Mutational analysis of a minibinder against a DUF4240 domain-containing protein

The target was a DUF4240 domain-containing protein from Amycolatopsis.

Target sequence: MTTSLDHWRDHPERWPELAGTQVRQAVLRLLLRDRRDTDAVFLRYLLDQEIRYHEDGWGYDDSLGLAALLLNECGEAGDVWQLSEAKYTSVDTSSGLDAFLLFPAGVAATLEHVERSDHPDRDEVSADLREHLVHDPGLDRDRAARLAGLREYYSG

Starting binder sequence: NLLFKAFLRDVEEKQPNVEQLKSFLARVIDYLENGDFTAEDKEVLKIIIVILKELIKIKKKEES

Predicted structure:
């Protein structure tokens, strides 16, 4: 029989608010183990919850990083805006969230999306992304290996 | 700068007390020394450290 996540995944009317970081991390770990191509909408919902909870507290919980990783793996350049918001929710999340995750479609496609956008944060996000690329010019060369490393970290 | 804006939101929205500010300062010092930040953001962290030290002094007077 299908797991409890199938009860939620494609049924937005059922999506709960998950107040505890341990419960959110548990749900995200289940998605990590049984990732599906259609999970992007649910992952955007979960990442938004992480942002809201990190706005009101201190520190950086693994649940934020895991949600960001899973959304980044969906490969859609348009998610750069939410991923940037996640990283810069606080000083603590700025330190905790790997800048690699800001490039959900890789460097070239993500930058092209940002620079062609009418998003109000376009110039500031573009400048930030380019500064990260100057800092780590090889950021995009090992994308598959970096994703695998992050998955291993969150699986442990 | 997005990092500095994040700092301003932390202070303004969370209204930290002295103990929270000291803990925050300790973490920011650790981030500067051990974190993987861009050159620009390292300079911002140095500014944040200076501001946090002053905020702690101000807040200590208010709490005494």
């Amino acid at each position: 029989m299908t797991t409890s996540l199938d009860h939620w995944r494609d049924h937005p009317e059922r999506w709960p608010e998950l107040a505890g970081t341990q419960v959110r991390q548990a749900v995200l770990r289940l998605l990590l183990r049984d990732r599906r191509d259609t999970d992007a909408v649910f992952l955007r919902y979960l990442l938004d919850q992480e942002i809201r909870y990190h706005e009101d507290g201190w520190g950086y919980d693994d649940s934020l990083g895991l949600a960001a990783l899973l959304l980044n793996e969906c490969g859609e350049a348009g998610d750069v805006w939410q991923l940037s918001e996640a990283k810069y929710t606080s000083v603590d999340t700025s330190s905790g969230l790997d800048a690699f995750l800001l490039f959900p479609a890789g460097v070239a496609a993500t930058l092209e999306h940002v620079e062609r956008s009418d998003h109000p944060d376009r110039d500031e996000v573009s400048a930030d992304l380019r500064e990260h690329l100057v800092h780590d010019p090889g950021l995009d060369r090992d994308r598959a290996a970096r994703l695998a490393g992050l998955r291993e970290y969150y699986s442990g | 700068n997005l990092l500095f804006k994040a700092f301003l939101r932390d202070v303004e929205e969370k209204q930290p007390n002295v103990e929270q500010l000291k803990s925050f300062l300790a973490r920011v010092i650790d981030y500067l020394e051990n974190g993987d930040f861009t050159a620009e953001d390292k300079e911002v962290l140095k500014i944040i450290i200076v501001i946090l030290k002053e905020l702690i002094k101000i807040k200590k007077k208010e709490e005494s």

Every structure and binding outcome described here came from computation, and none was measured.

Round 1 introduced Asp10Ile+Phe24Ile into the starting binder. Asp10 had contacted target Trp58 and Ser90 and hydrogen-bonded to the Val91 backbone, while Phe24 lay against target Trp58 and Val91. The pair was predicted to disfavor binding strongly, and no reliable complex emerged. Isoleucine can supply neither that hydrogen bond nor an aromatic face, and either loss could have been responsible.

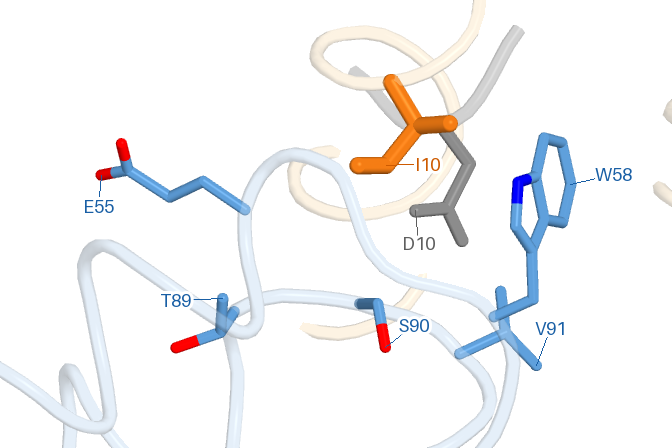
Asp10Ile near target Trp58, Ser90 and Val91, with the old side chain gray, the new one orange and target residues blue. The close-ups each come from a single predicted structure, whose polar contacts are dashed; only those that persist from model to model count as bonds in the text.

Round 2 tested Phe24Trp+Phe37Asn, the second replacing a loop residue that rested on target Ser95. This variant was probably a much weaker binder than the current lead. Its placement was uncertain, so crowding by tryptophan and lost nonpolar packing at position 37 remained conjectures.

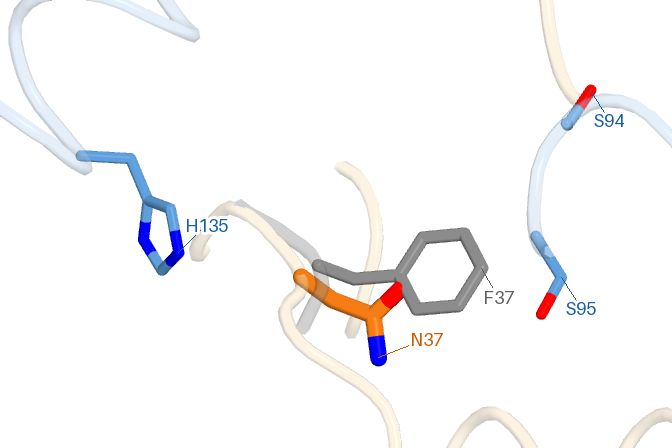
Phe37Asn, overlaid on the earlier pose, near target Ser94, Ser95 and His135.

In round 3, Ala6Val+Arg27Gln altered a contact with target Ser90 and a salt bridge to target Asp92. The interface was plausibly far less stable, and no convincing pose was found. Neutral glutamine cannot form the salt bridge, although valine may also have contributed.

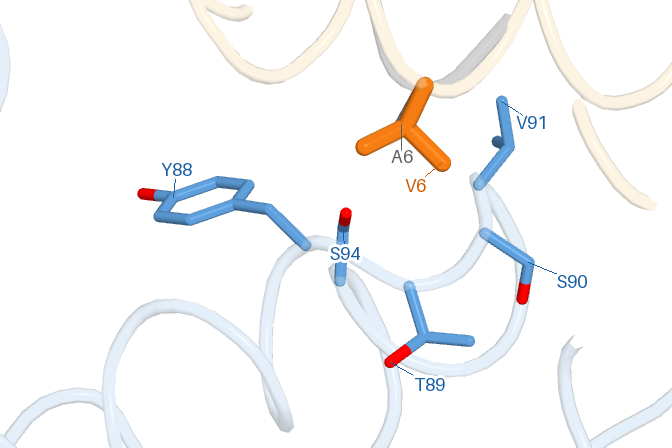
Ala6Val, overlaid on the earlier pose, near target Tyr88, Ser90 and Val91.

Round 4 combined Leu3Val+Lys14His. Leu3 had touched target Val91, and Lys14 had lain along target Gly57 and Trp58, hydrogen-bonding to the Gly57 backbone. In the model, these mutations strongly disfavored binding. Val3 met target Tyr88 instead, and binder Phe7 lost Val91. His14 contacted target Asp56, Gly57 and Trp58 without the hydrogen bond, perhaps lacking lysine's reach.

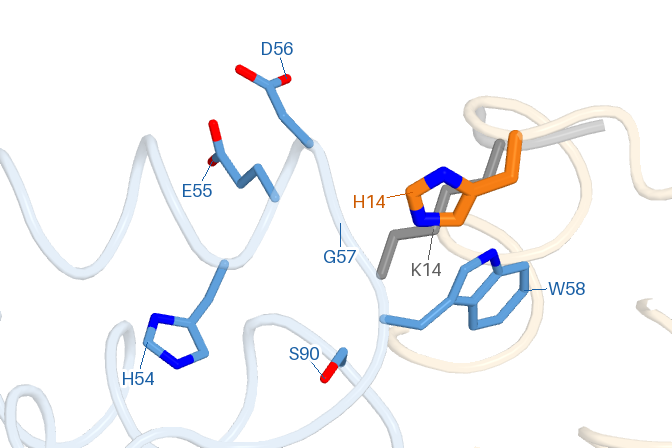
Lys14His beside target Asp56, Gly57 and Trp58.

Round 5 applied Leu3Val alone, again shortening a side chain that touched target Val91. The binder was probably no different in strength from the current lead. The shift to Tyr88 and the loss of Phe7's contact both recurred, implicating Lys14His, alone or in combination, in the previous decline.

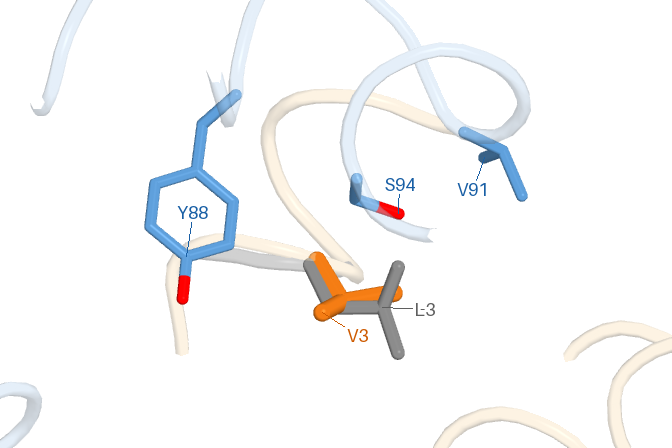
Leu3Val near target Tyr88 and Val91.

In round 6, Arg27His+Phe37Leu replaced the binder's partners for target Asp92 and Ser95. The predicted interface was much less stable and had no dependable geometry. Histidine, short and mostly uncharged, probably could not sustain the salt bridge, but its effect was inseparable from that of leucine.

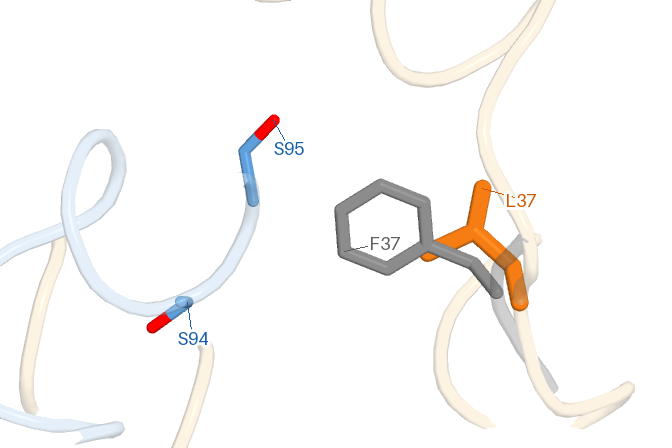
Phe37Leu near target Ser94 and Ser95.

Round 7 tested Lys5Asn+Glu40Tyr. Lys5 had formed a salt bridge with target Glu124, whereas Glu40 sat against the like-charged target Glu131. Together they had a neutral influence on predicted binding. Both new residues only grazed their partners. A lost attraction may have offset a relieved repulsion, or neither mattered much.

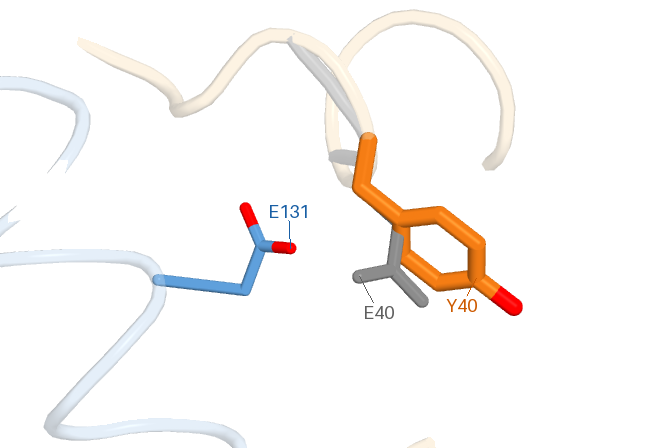
Glu40Tyr beside target Glu131.

Round 8 introduced Val18Ala+Ile56Val in the binder's second and third helices, where neither residue consistently touched the target. The result was probably a stronger binder, and it became the current lead. The smaller side chains also made no steady contact, so the interface did not explain the gain.

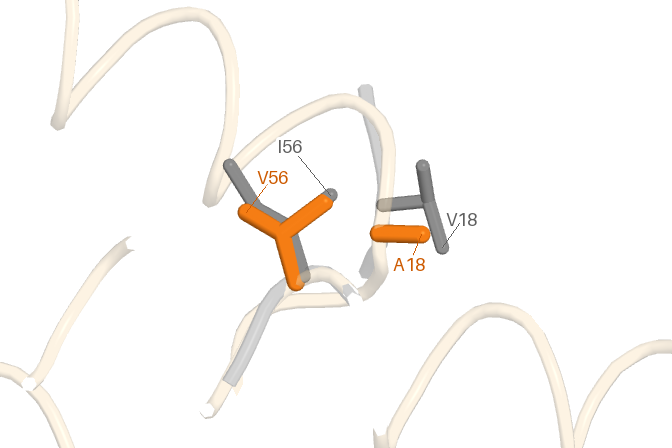
Val18Ala+Ile56Val, with no target residue close enough to be drawn.

In round 9, Asp41Asn changed a third-helix carboxylate lying near target Asp128. The interface was plausibly more stable, and the mutation was carried forward. Asn41 only brushed target Tyr88 and Asp128, while binder Leu3 gained contact with Tyr88. Because asparagine keeps aspartate's size without its charge, relief of repulsion was the likely cause.

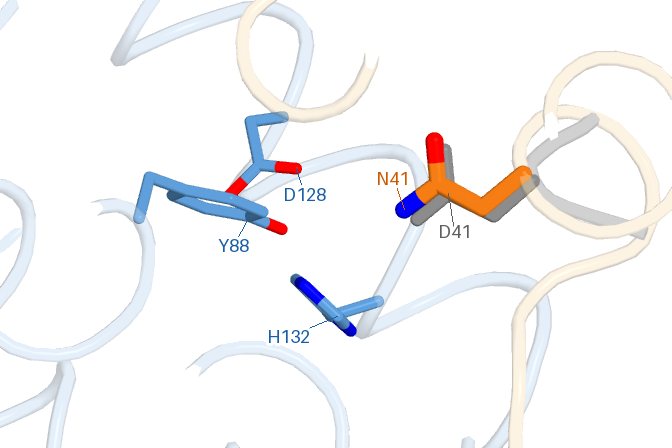
Asp41Asn near target Tyr88, Asp128 and His132.

Round 10 combined Lys5Leu+Lys14Gly. In the current lead, Lys5 paired with target Glu124, and Lys14 hydrogen-bonded to the backbones of target His54 and Gly57. The mutations were predicted to disfavor binding heavily, leaving no trustworthy pose. Since Lys5 had been replaced in round 7 without net cost, suspicion fell on glycine, which removes the side chain and tends to loosen helices.

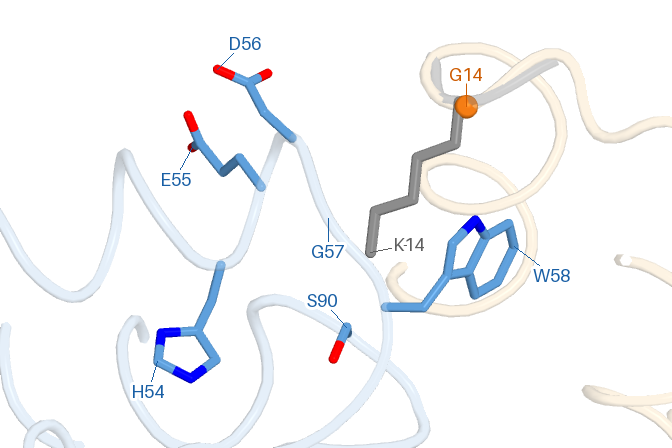
Lys14Gly, overlaid on the earlier pose, near target His54, Gly57 and Trp58.

Round 11 tested Lys14Arg, at the same contact with target His54, Gly57 and Trp58. Carrying it, the binder was probably weaker than the current lead. Arginine kept both backbone hydrogen bonds and the Trp58 contact but no longer packed against Gly57. Positive charge thus seemed insufficient, and lysine's slimmer tip may have fitted better.

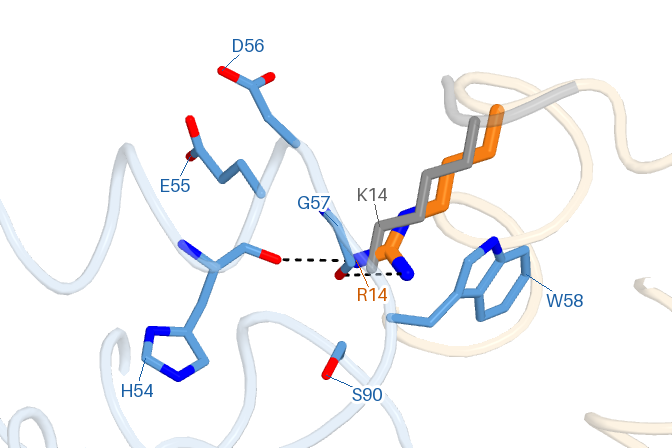
Lys14Arg beside target His54, Gly57 and Trp58.

In round 12, Ile48Met+Ile51Glu altered the third helix, where Ile48 only grazed target Val91 and Ile51 had no steady contact. The resulting interface was plausibly more stable, and this variant became the current lead. Met48 settled against Val91, while Glu51 stayed clear of the target. Methionine's longer, flexible chain may have improved hydrophobic packing, although neither mutation was tested alone.

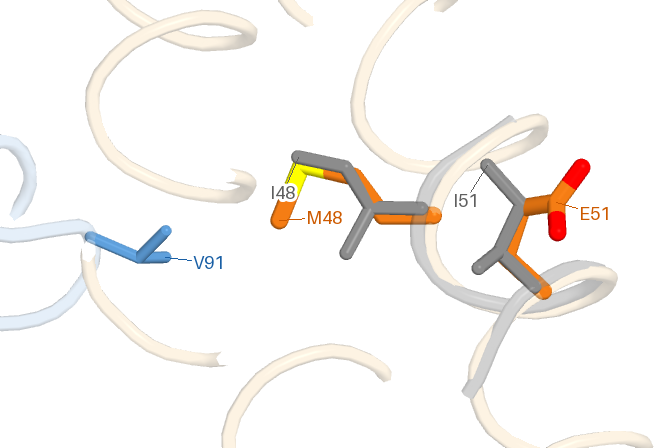
Ile48Met+Ile51Glu, with target Val91 shown.

Round 13 introduced Ala6Val+Lys14Phe, changing residues that touched target Ser90 and the His54, Gly57 and Trp58 site, respectively. The pair disfavored predicted binding. Val6 spread across target Tyr88 to Val91, and Phe14 met target Glu55, Asp56 and Trp58, while binder Asp10 lost Trp58. The added packing apparently did not compensate for lysine's hydrogen bonds, though valine's role remained unresolved.

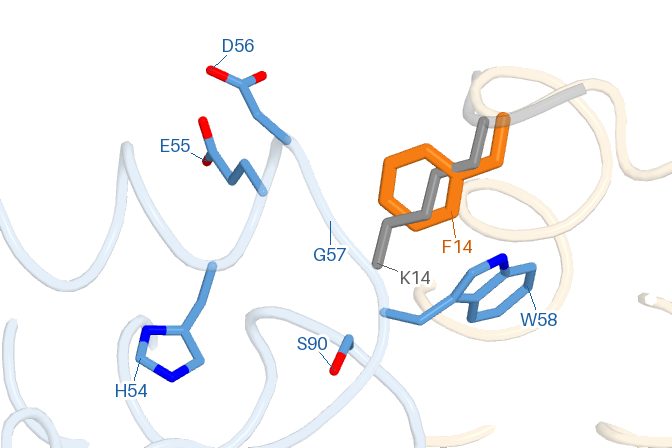
Lys14Phe near target Glu55, Asp56 and Trp58.

Round 14 tested Leu3Asp, replacing a hydrophobic contact with target Val91. This was probably a much weaker binder than the current lead. Asp3 made no steady contact, and binder Leu2 moved from target Glu124 and Asp128 to Val91. As valine had been tolerated, the likely problem was a charge beside a nonpolar patch on an acidic target.

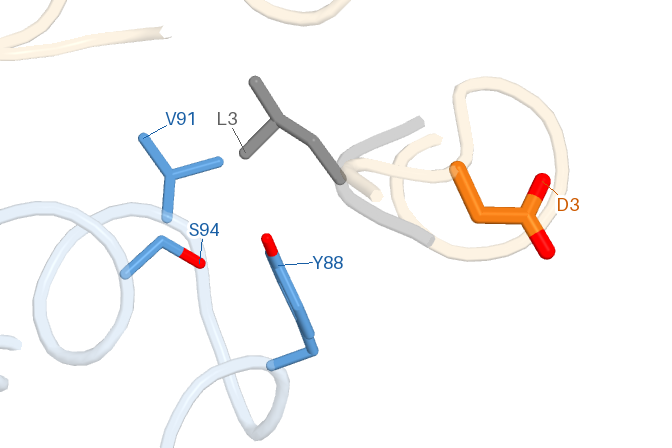
Leu3Asp near target Tyr88 and Val91.

In round 15, Leu2Phe+Met48Leu changed the binder residue spanning target Tyr88, Glu124 and Asp128, and another resting on Val91. The interface was plausibly as stable as before, and the lead was retained. Phe2 kept those contacts and added target Val125, Leu48 still reached Val91, and binder Lys5 no longer packed against Glu124. Both sites appeared to accept alternative hydrophobic residues.

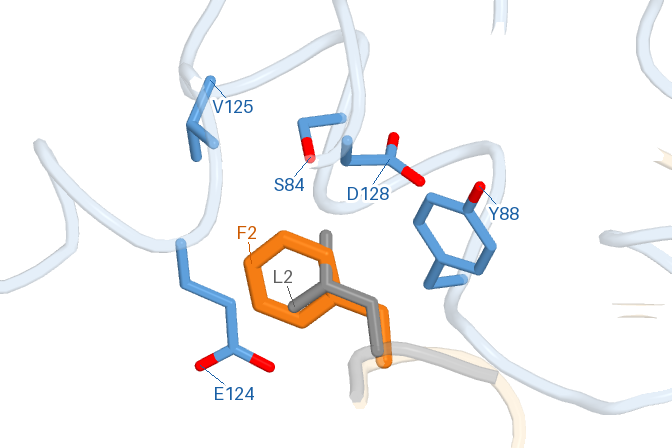
Leu2Phe near target Tyr88, Glu124, Val125 and Asp128.

Round 16 combined Arg9Asp+Phe24Leu. Arg9 had hydrogen-bonded to the target Tyr88 backbone, and Phe24 had covered target Trp58 and Val91. The predicted influence on binding was neutral. Asp9 lost steady contact, and binder Leu3 left Val91, but Ala6 gained target Tyr88 and Leu24 kept both partners. Neither Arg9's bond nor a ring at position 24 therefore seemed essential.

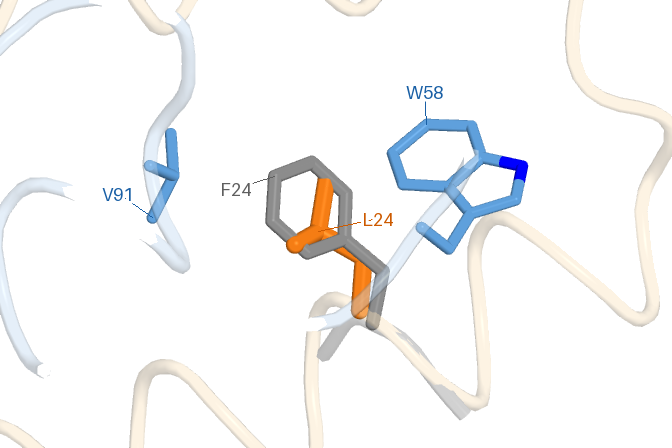
Phe24Leu against target Trp58 and Val91.

Round 17 tested Phe7Met+Arg27Lys, at the binder's contacts with target Val91 and Asp92. The variant was probably far weaker than the current lead. Met7 still touched Val91 and Lys27 kept the salt bridge, but binder Leu3 lost Val91, and Tyr31 left Asp92 to hydrogen-bond with the target Ser95 backbone. Arginine's broad guanidinium or phenylalanine's ring may have held this cluster in register.

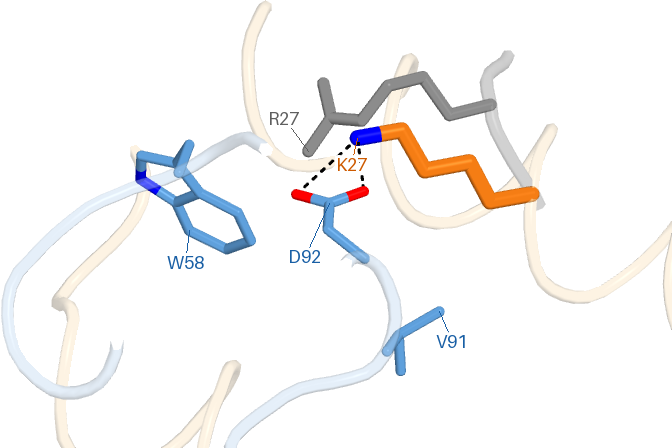
Phe7Met+Arg27Lys at position 27, near target Trp58, Val91 and Asp92.

The best design was the round 12 lead, carrying Val18Ala+Asp41Asn+Ile48Met+Ile51Glu+Ile56Val. It had a confidently modelled interface and was predicted to bind far better than the starting design.

Final binder sequence: NLLFKAFLRDVEEKQPNAEQLKSFLARVIDYLENGDFTAENKEVLKIMIVELKELVKIKKKEES

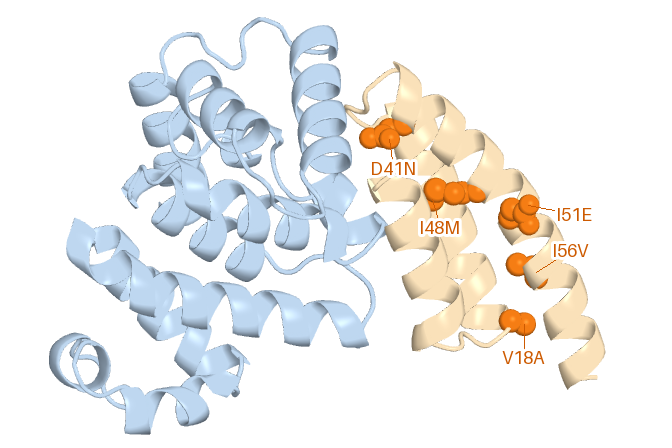
The final complex, with the target pale blue, the binder pale orange and the mutated side chains as orange spheres.

Overall, the predictions favored a hydrophobic cluster around target Val91 and Trp58, supplied by binder positions 3, 7, 24 and 48. Valine was tolerated at position 3, as was leucine at 24 and 48 in paired mutations. Among polar contacts, they favored lysine at 14 for the target His54 and Gly57 backbones, with every replacement faring worse. They also supported keeping Arg27 and Tyr31 on target Asp92, Asp10 on the Val91 backbone and Phe37 on Ser95, although Tyr31 was never mutated and the others were changed only in pairs. Binder positions 2, 5, 9 and 40 appeared more permissive. The clearest feature to avoid was negative charge at position 3, beside target Val91, or at position 41, where neutral asparagine was predicted to suit target Asp128 better.